Researcher: The target is a DUF5655 domain-containing protein from Eubacteriales.

Target sequence: MDVLRFFDRRPRELELYQAFAAKVLAARPDTHIRVLKSQITLENRHGFAFVSLPRRKVGEPSVVVSIGLPYRISSPRIWMAVEPYPNRWTHHLLLSDETQLDAELMGWITEAAAFAAAK

Starting minibinder: EEALRREAQRYWAGVQMGDASREELEELMARYREVRRRRRAGEADPGDALAVFSDEDLDFFAELIEANLEQ

In silico complex, binder last:
Amino acid sequence: MDVLRFFDRRPRELELYQAFAAKVLAARPDTHIRVLKSQITLENRHGFAFVSLPRRKVGEPSVVVSIGLPYRISSPRIWMAVEPYPNRWTHHLLLSDETQLDAELMGWITEAAAFAAAK
Amino acid sequence: EEALRREAQRYWAGVQMGDASREELEELMARYREVRRRRRAGEADPGDALAVFSDEDLDFFAELIEANLEQ
């Protein structure tokens, strides 16, 4: 499976993913990317960020970014957070515009990457 | 119903993040196969939390489980 196939007929979503991935890789060049049918995983020792397509129709082309942290983010940007195990939180947010790739989001990615590396 | 959906979301998150043990992954795969078997047979929903997922979402979940088992 490759990225072009994952985003088949979804050119805007592909652009958003590529912008996201480029920022992550620029900050963390050791990141490995694994493409499944269900999601794209950004990982070091473990997955720290995940990109998927919204399962429900949204008003504009978007991708879902999911982030693994040992704590719950308390930002309105997080539309769902799940704790499958103690101190293991999955957060989901929508990415619909490149301006959303801001210092706050990249700060969470930095923390998630450090958390995944230390597992 | 909401409790089952929340439980299913927890399983998904655990597999997605790679935090599930091999034993748990194998158990979830067996449960996935049973839900699919019952649906193909036209049998009643088994009360398993995984039964809240559509067939498409179940198959995506199975892909995630398989990917983790291969590591």

The structures and binding effects discussed here, however plausible, are predictions rather than measurements.

What happens in the first trial, with Q9Y/R10N/Q16H/L64G in the binder?

Modeller: The set is predicted to destabilize the complex severely. Originally, binder Q9 grazes target M80 and V82, R10 rests against V82 and P84, Q16 hydrogen-bonds to Q39 and touches F50, and L64 leans on Q39. The mutant cannot be placed reliably, so its contacts are unknown and no single mutation can be blamed.

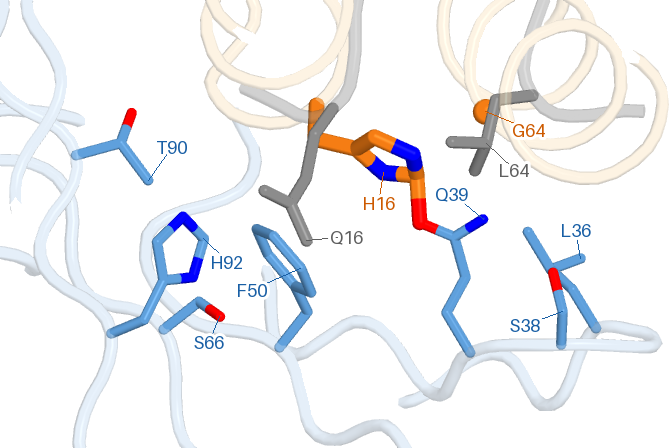
Q16H and L64G near target Q39 and F50, with old side chains gray, new ones orange and target residues blue. Here and below, any dashes link polar atoms that lie close in one sampled model; the discussion ignores those that don't recur across predictions.

Researcher: What about Q9E/A13V/A20I/L64S?

Modeller: Again, a large destabilization is predicted, with no trustworthy binding arrangement. Binder A13 sits against target V82 and P84, where a branched valine might not fit, and serine would shorten the side chain resting on target Q39. Q9 and A20 make only glancing contacts to begin with.

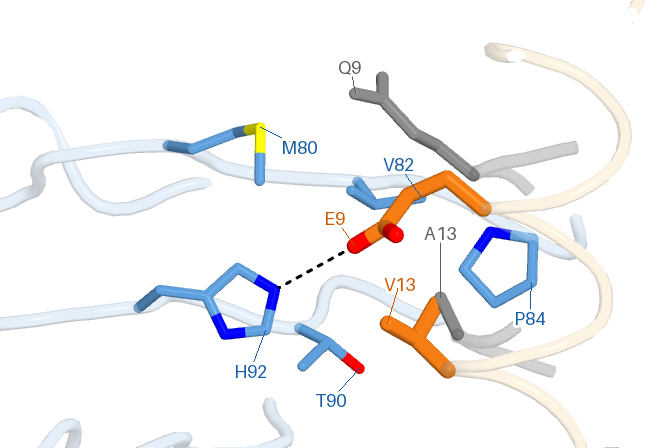
A13V and Q9E beside target M80, V82 and P84.

Researcher: And R10H/D19L/A20Q/F60W?

Modeller: These are predicted to destabilize the complex greatly, and the binder's position becomes uncertain. Leucine cannot keep binder D19's salt bridge with target K119, while R10H and F60W alter side chains lying on target V82, P84 and S38. Any of these could contribute.

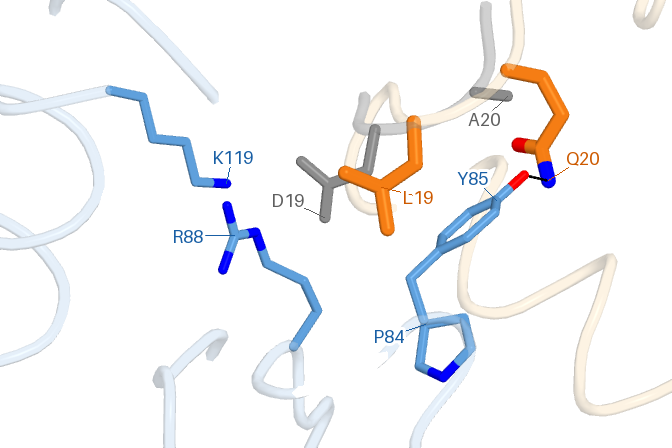
D19L and A20Q near target Y85, R88 and K119.

Researcher: How does A20L/D57E/F60E/L64Y fare?

Modeller: The predicted complex is much less stable. The set changes binder D57, which pairs with target R55, along with F60 and L64, which cover target S38 and Q39. No dependable pose emerges to explain the loss, and the starting sequence remains the working design.

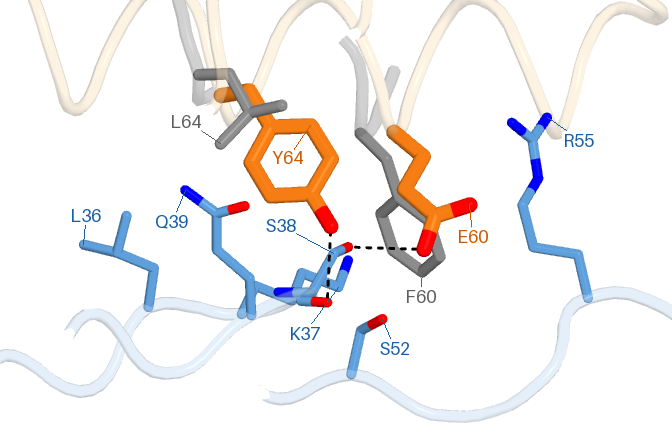
L64Y and F60E near target S38, Q39 and R55.

Researcher: What does E24L do alone?

Modeller: It is predicted to destabilize the complex. Glutamate on the binder's second helix both touches target Y85 and hydrogen-bonds to it. Leucine keeps the touch but cannot make the bond, which may matter in this version of the binder.

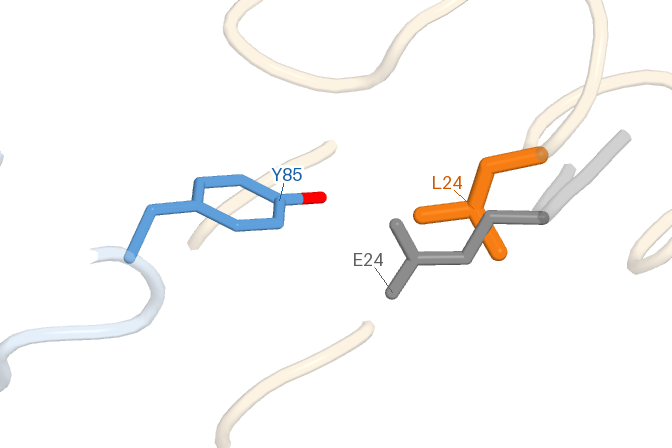
E24L beside target Y85.

Researcher: What about D19W, in the loop after the first helix?

Modeller: It is predicted to stabilize the complex and joins the working design. Aspartate lay against target Y85 and R88 and paired with K119. Tryptophan gives up that salt bridge but extends the contact to G68, P84, W89 and T90. Binder Q16 also adds a backbone hydrogen bond to target Q39, and M17 reaches target F48. Burying a broad ring here seems worth more than the exposed charge pair.

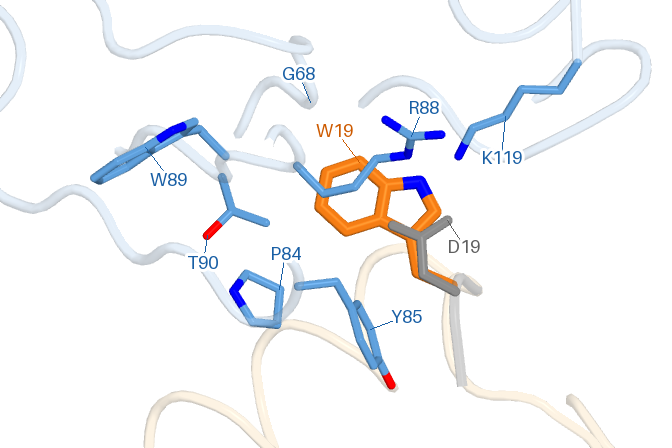
D19W among target G68, P84, Y85, R88, W89 and T90.

Researcher: And M17W, close by?

Modeller: A sharp destabilization is predicted. Methionine lies against target F48, A49, F50, I67, G68 and T90. Tryptophan keeps those, adds G47 and S66, and hydrogen-bonds to T90. However, binder A13 loses target V82 and T90, and Q16 loses its backbone bond to Q39. The ring may be wedging its neighbours away from the target.

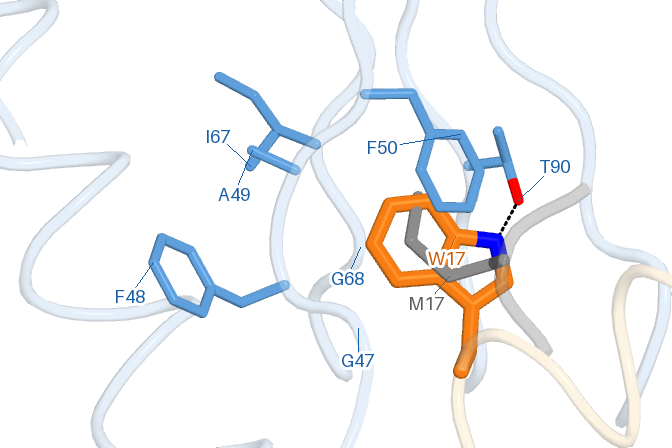
M17W among target F48, F50, G68 and T90.

Researcher: What does E24V do to the working design?

Modeller: Predicted stability is essentially unchanged, and glutamate stays. Valine loses the hydrogen bond to target Y85 and scarcely reaches the ring. That bond is therefore apparently dispensable here, perhaps because binder W19 now engages this region.

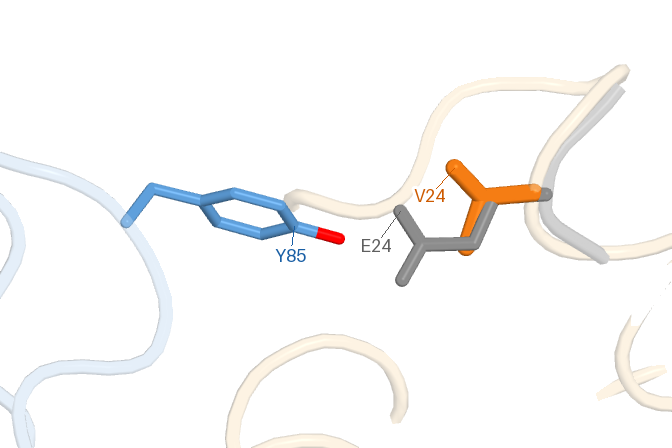
E24V beside target Y85.

Researcher: How about M17Q/F60D?

Modeller: The pair is predicted to stabilize the complex, and both are carried forward. Binder Q17 covers less surface than methionine but stays on target F50 and T90, hydrogen-bonding to the latter. On the third helix, F60 merely rested on target K37 and S38, whereas D60 forms salt bridges with K37 and R55, suiting that positive patch. Binder W12 and D57 also settle against R55, although Q16 loses some contact with Q39, and W19 leaves T90. The benefit cannot be divided between the two mutations.

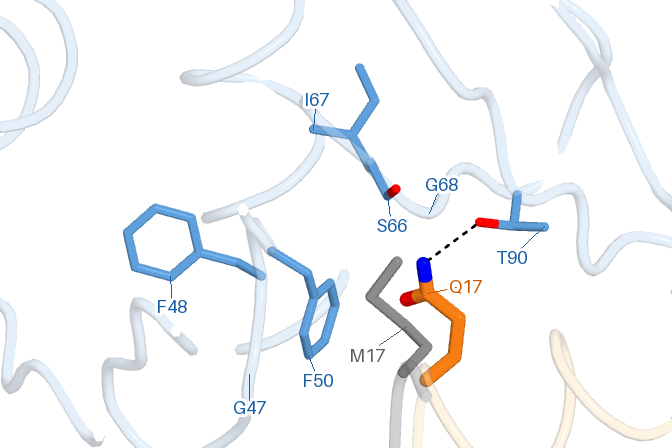
M17Q near target F50, G68 and T90.

Researcher: What follows from L64F?

Modeller: It is predicted to destabilize the complex strongly. Leucine rests on target Q39, while phenylalanine also reaches R34, L36, T41 and F50. Binder D57 and D60 gain nearby hydrogen bonds, but R10 and A13 lose target V82, and Q17 loses packing against T90. Extra bulk on the third helix may compromise how the first sits.

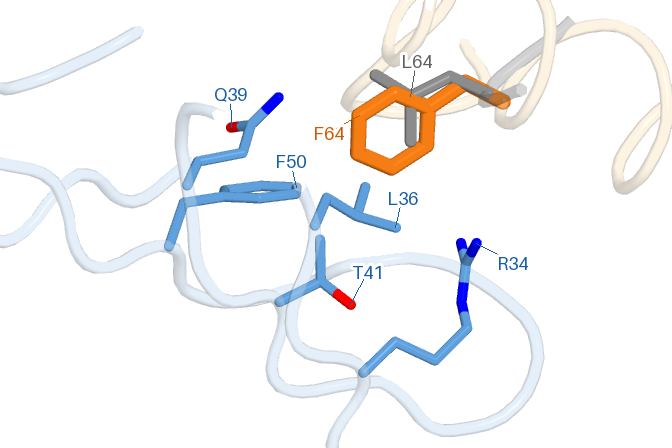
L64F near target L36, Q39 and F50, with the old binder laid onto the new pose.

Researcher: And R10S/G18A/E24P/D57E?

Modeller: The prediction is a far less stable complex, with the binder shifted. Binder S10 hardly reaches target V82 and P84, and A18 loses glycine's backbone hydrogen bond to target K119. P24 still touches Y85 and E57 still pairs with R55, though proline can disturb a helix. New contacts form with target M80, H92 and R55, but binder Q17 loses packing on F50 and T90. The cause isn't isolated.

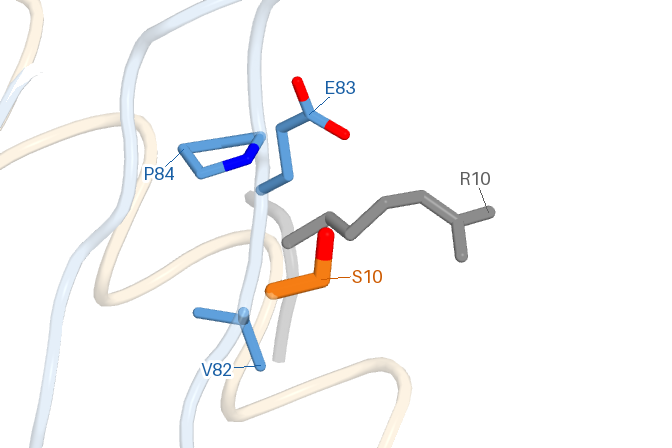
R10S beside target V82, E83 and P84.

Researcher: What about A67D?

Modeller: It leaves predicted stability about where it was and is not adopted here. Alanine only brushes target R34 and L36. Aspartate forms a salt bridge with R34, but binder D60 loses its bridge to target K37, so the two may cancel.

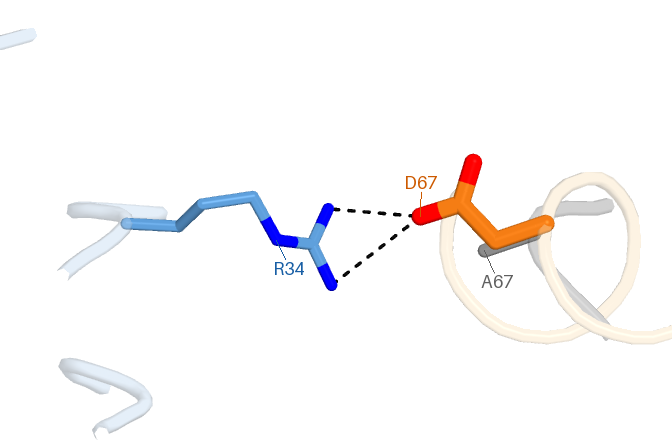
A67D beside target R34, with the old binder laid onto the new pose.

Researcher: Does A44P change anything?

Modeller: No appreciable effect is predicted, and alanine stays. Neither residue in this binder loop makes lasting contact with the target.

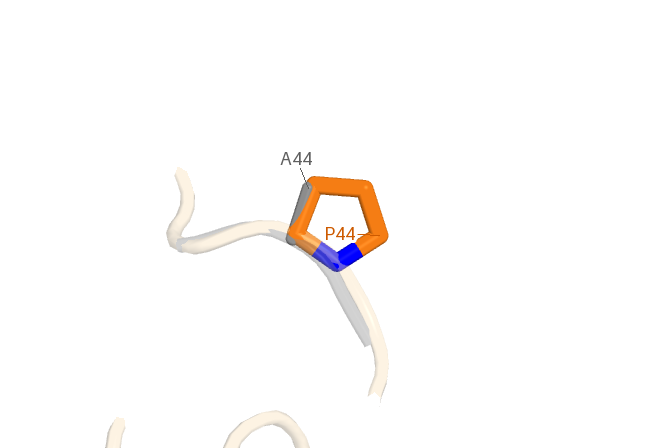
A44P, with no target residue close enough to draw.

Researcher: What comes of R10Q/E24Q/D57L/E63R?

Modeller: Together they are predicted to destabilize the complex substantially. Both glutamines keep the earlier contacts, and binder Q10 adds a hydrogen bond to the backbone of target E83. But L57 cannot form the salt bridge with target R55, R63 loses glutamate's bond to the K37 backbone, and binder D60 loses its K37 bridge. Removing two acids and adding a positive charge beside a positive patch is a plausible cause.

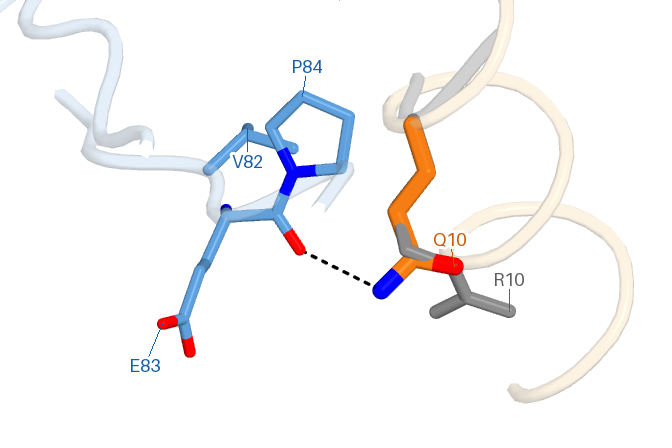
R10Q beside target V82, E83 and P84.

Researcher: And Y11H?

Modeller: It is predicted to be roughly neutral, so tyrosine remains. Neither side chain engages the target steadily. Binder D57 loses some packing against target R55, with no evident cost.

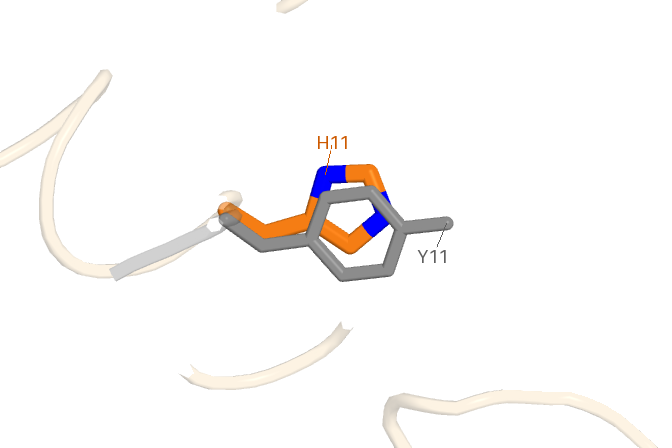
Y11H, with no target residue within drawing range.

Researcher: How does G14A/E24L/D48E/A67D turn out?

Modeller: This set is predicted to stabilize the complex, and all four enter the working design. Binder G14 only skimmed target P84 and Y85, whereas alanine's methyl group rests on both. L24 gives up the Y85 hydrogen bond, and position 48 stays clear of the target. D67 pairs with target R34 and touches L36, while binder E63 gains contact with L36 and a hydrogen bond to S38. D60 again loses its bridge to K37.

Researcher: Can any one of them take the credit?

Modeller: No. Alone, A67D is predicted to be neutral, and E24L to be destabilizing in the starting binder. G14A is a reasonable candidate, since alanine fills a small gap and favors helix formation, but no trial isolates it.

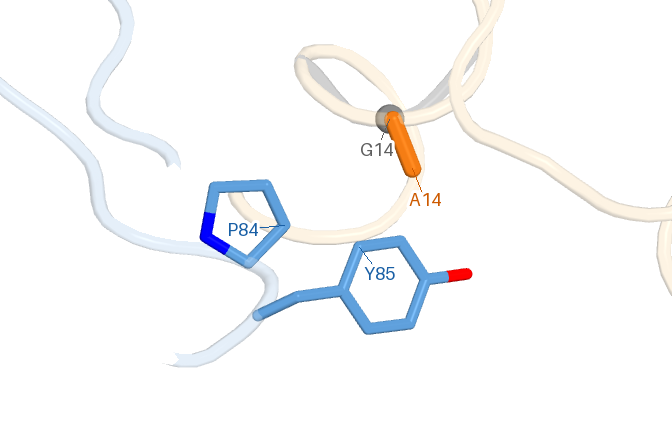
G14A beside target P84 and Y85.

Researcher: What about A13M/A14L/D57R/Q71L?

Modeller: A large loss of stability is predicted. Binder M13 trades target V82 for H92, and L14 loses Y85, as does W19. Binder Q17 exchanges its hydrogen bond to T90 for one to the G68 backbone. R57 puts a positive charge next to target R55, replacing a salt bridge, while position 71 still only grazes R34. Crowding and repulsion could both contribute.

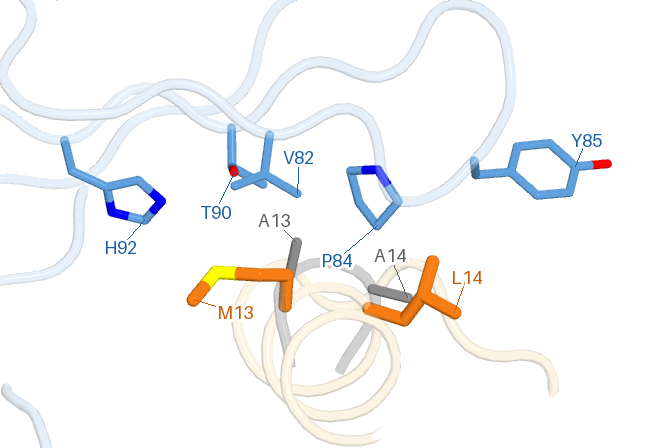
A13M and A14L near target V82, P84, Y85 and H92.

Researcher: And L64H?

Modeller: It is predicted to destabilize the complex. Histidine keeps leucine's contact with target Q39 and adds a hydrogen bond to S38. However, binder E63 loses target L36 and its bond to the K37 backbone, and D60 loses packing on R55. As with phenylalanine, a ring here seems to disturb other contacts.

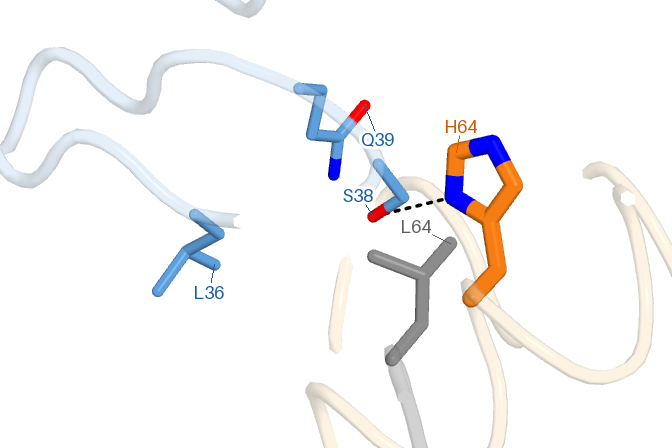
L64H beside target L36, S38 and Q39.

Researcher: What does E1S/F53L/I65V/E70A do?

Modeller: Predicted stability hardly moves, and the working design stays as it is. None of these binder positions holds a steady contact with the target, before or after.

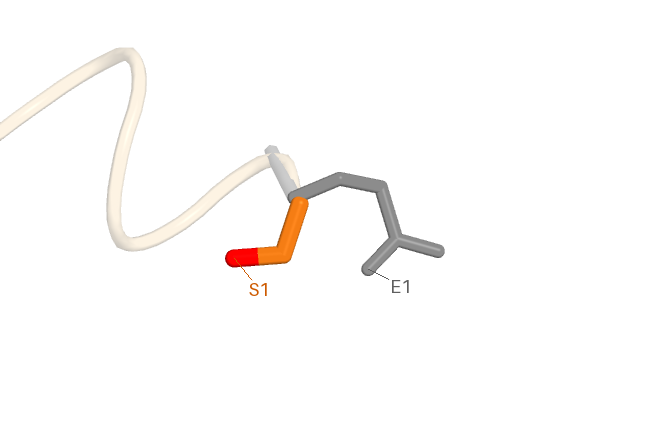
E1S, with no target residue near enough to show.

Researcher: Which design comes out best overall?

Modeller: The one carrying G14A/M17Q/D19W/E24L/D48E/F60D/A67D. It is predicted to form a much more stable complex than the starting binder, with a confidently modelled interface.

Final sequence: EEALRREAQRYWAAVQQGWASRELLEELMARYREVRRRRRAGEADPGEALAVFSDEDLDDFAELIEDNLEQ

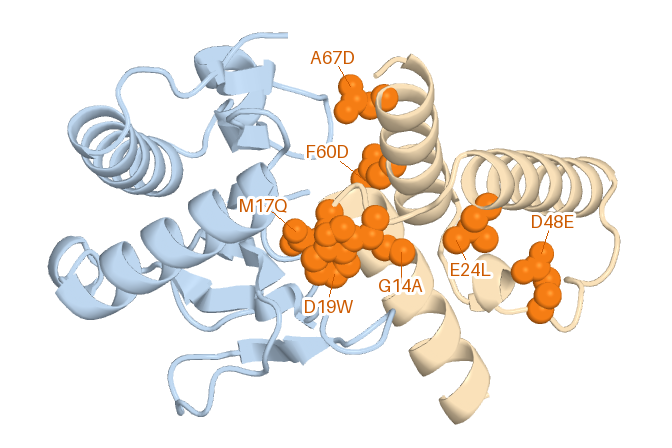
The whole final complex, with the target pale blue, the binder pale orange and side chains that differ from the start as orange spheres.

Researcher: So what does this target want from a binder?

Modeller: The predictions favor two complementary surfaces. The binder's first helix and following loop cover the target's region around V82, P84, Y85 and T90. Tryptophan at binder position 19 is the clearest single gain. Around it, the favored design has R10 on V82 and P84, small alanines at 13 and 14, Q16 and Q17 hydrogen-bonding to Q39 and T90, and G18 bonding to K119 through its backbone.

The binder's third helix meets a positively charged target surface, where the predictions favor acids: D57 and D60 toward R55, E63 at the K37 and S38 backbone, and D67 toward R34. Among them, leucine remains the preferred residue at 64, resting on Q39. Most of these preferences come from combined mutations or retained contacts, so they are less certain individually.

The predictions argue against tryptophan at binder position 17 and rings at 64 and, more tentatively, against larger residues at 13 and 14 or positive charges at 57 and 63. Changes confined to positions away from the interface make little difference. Above all, they warn against adding a contact at the expense of those that already seat the binder.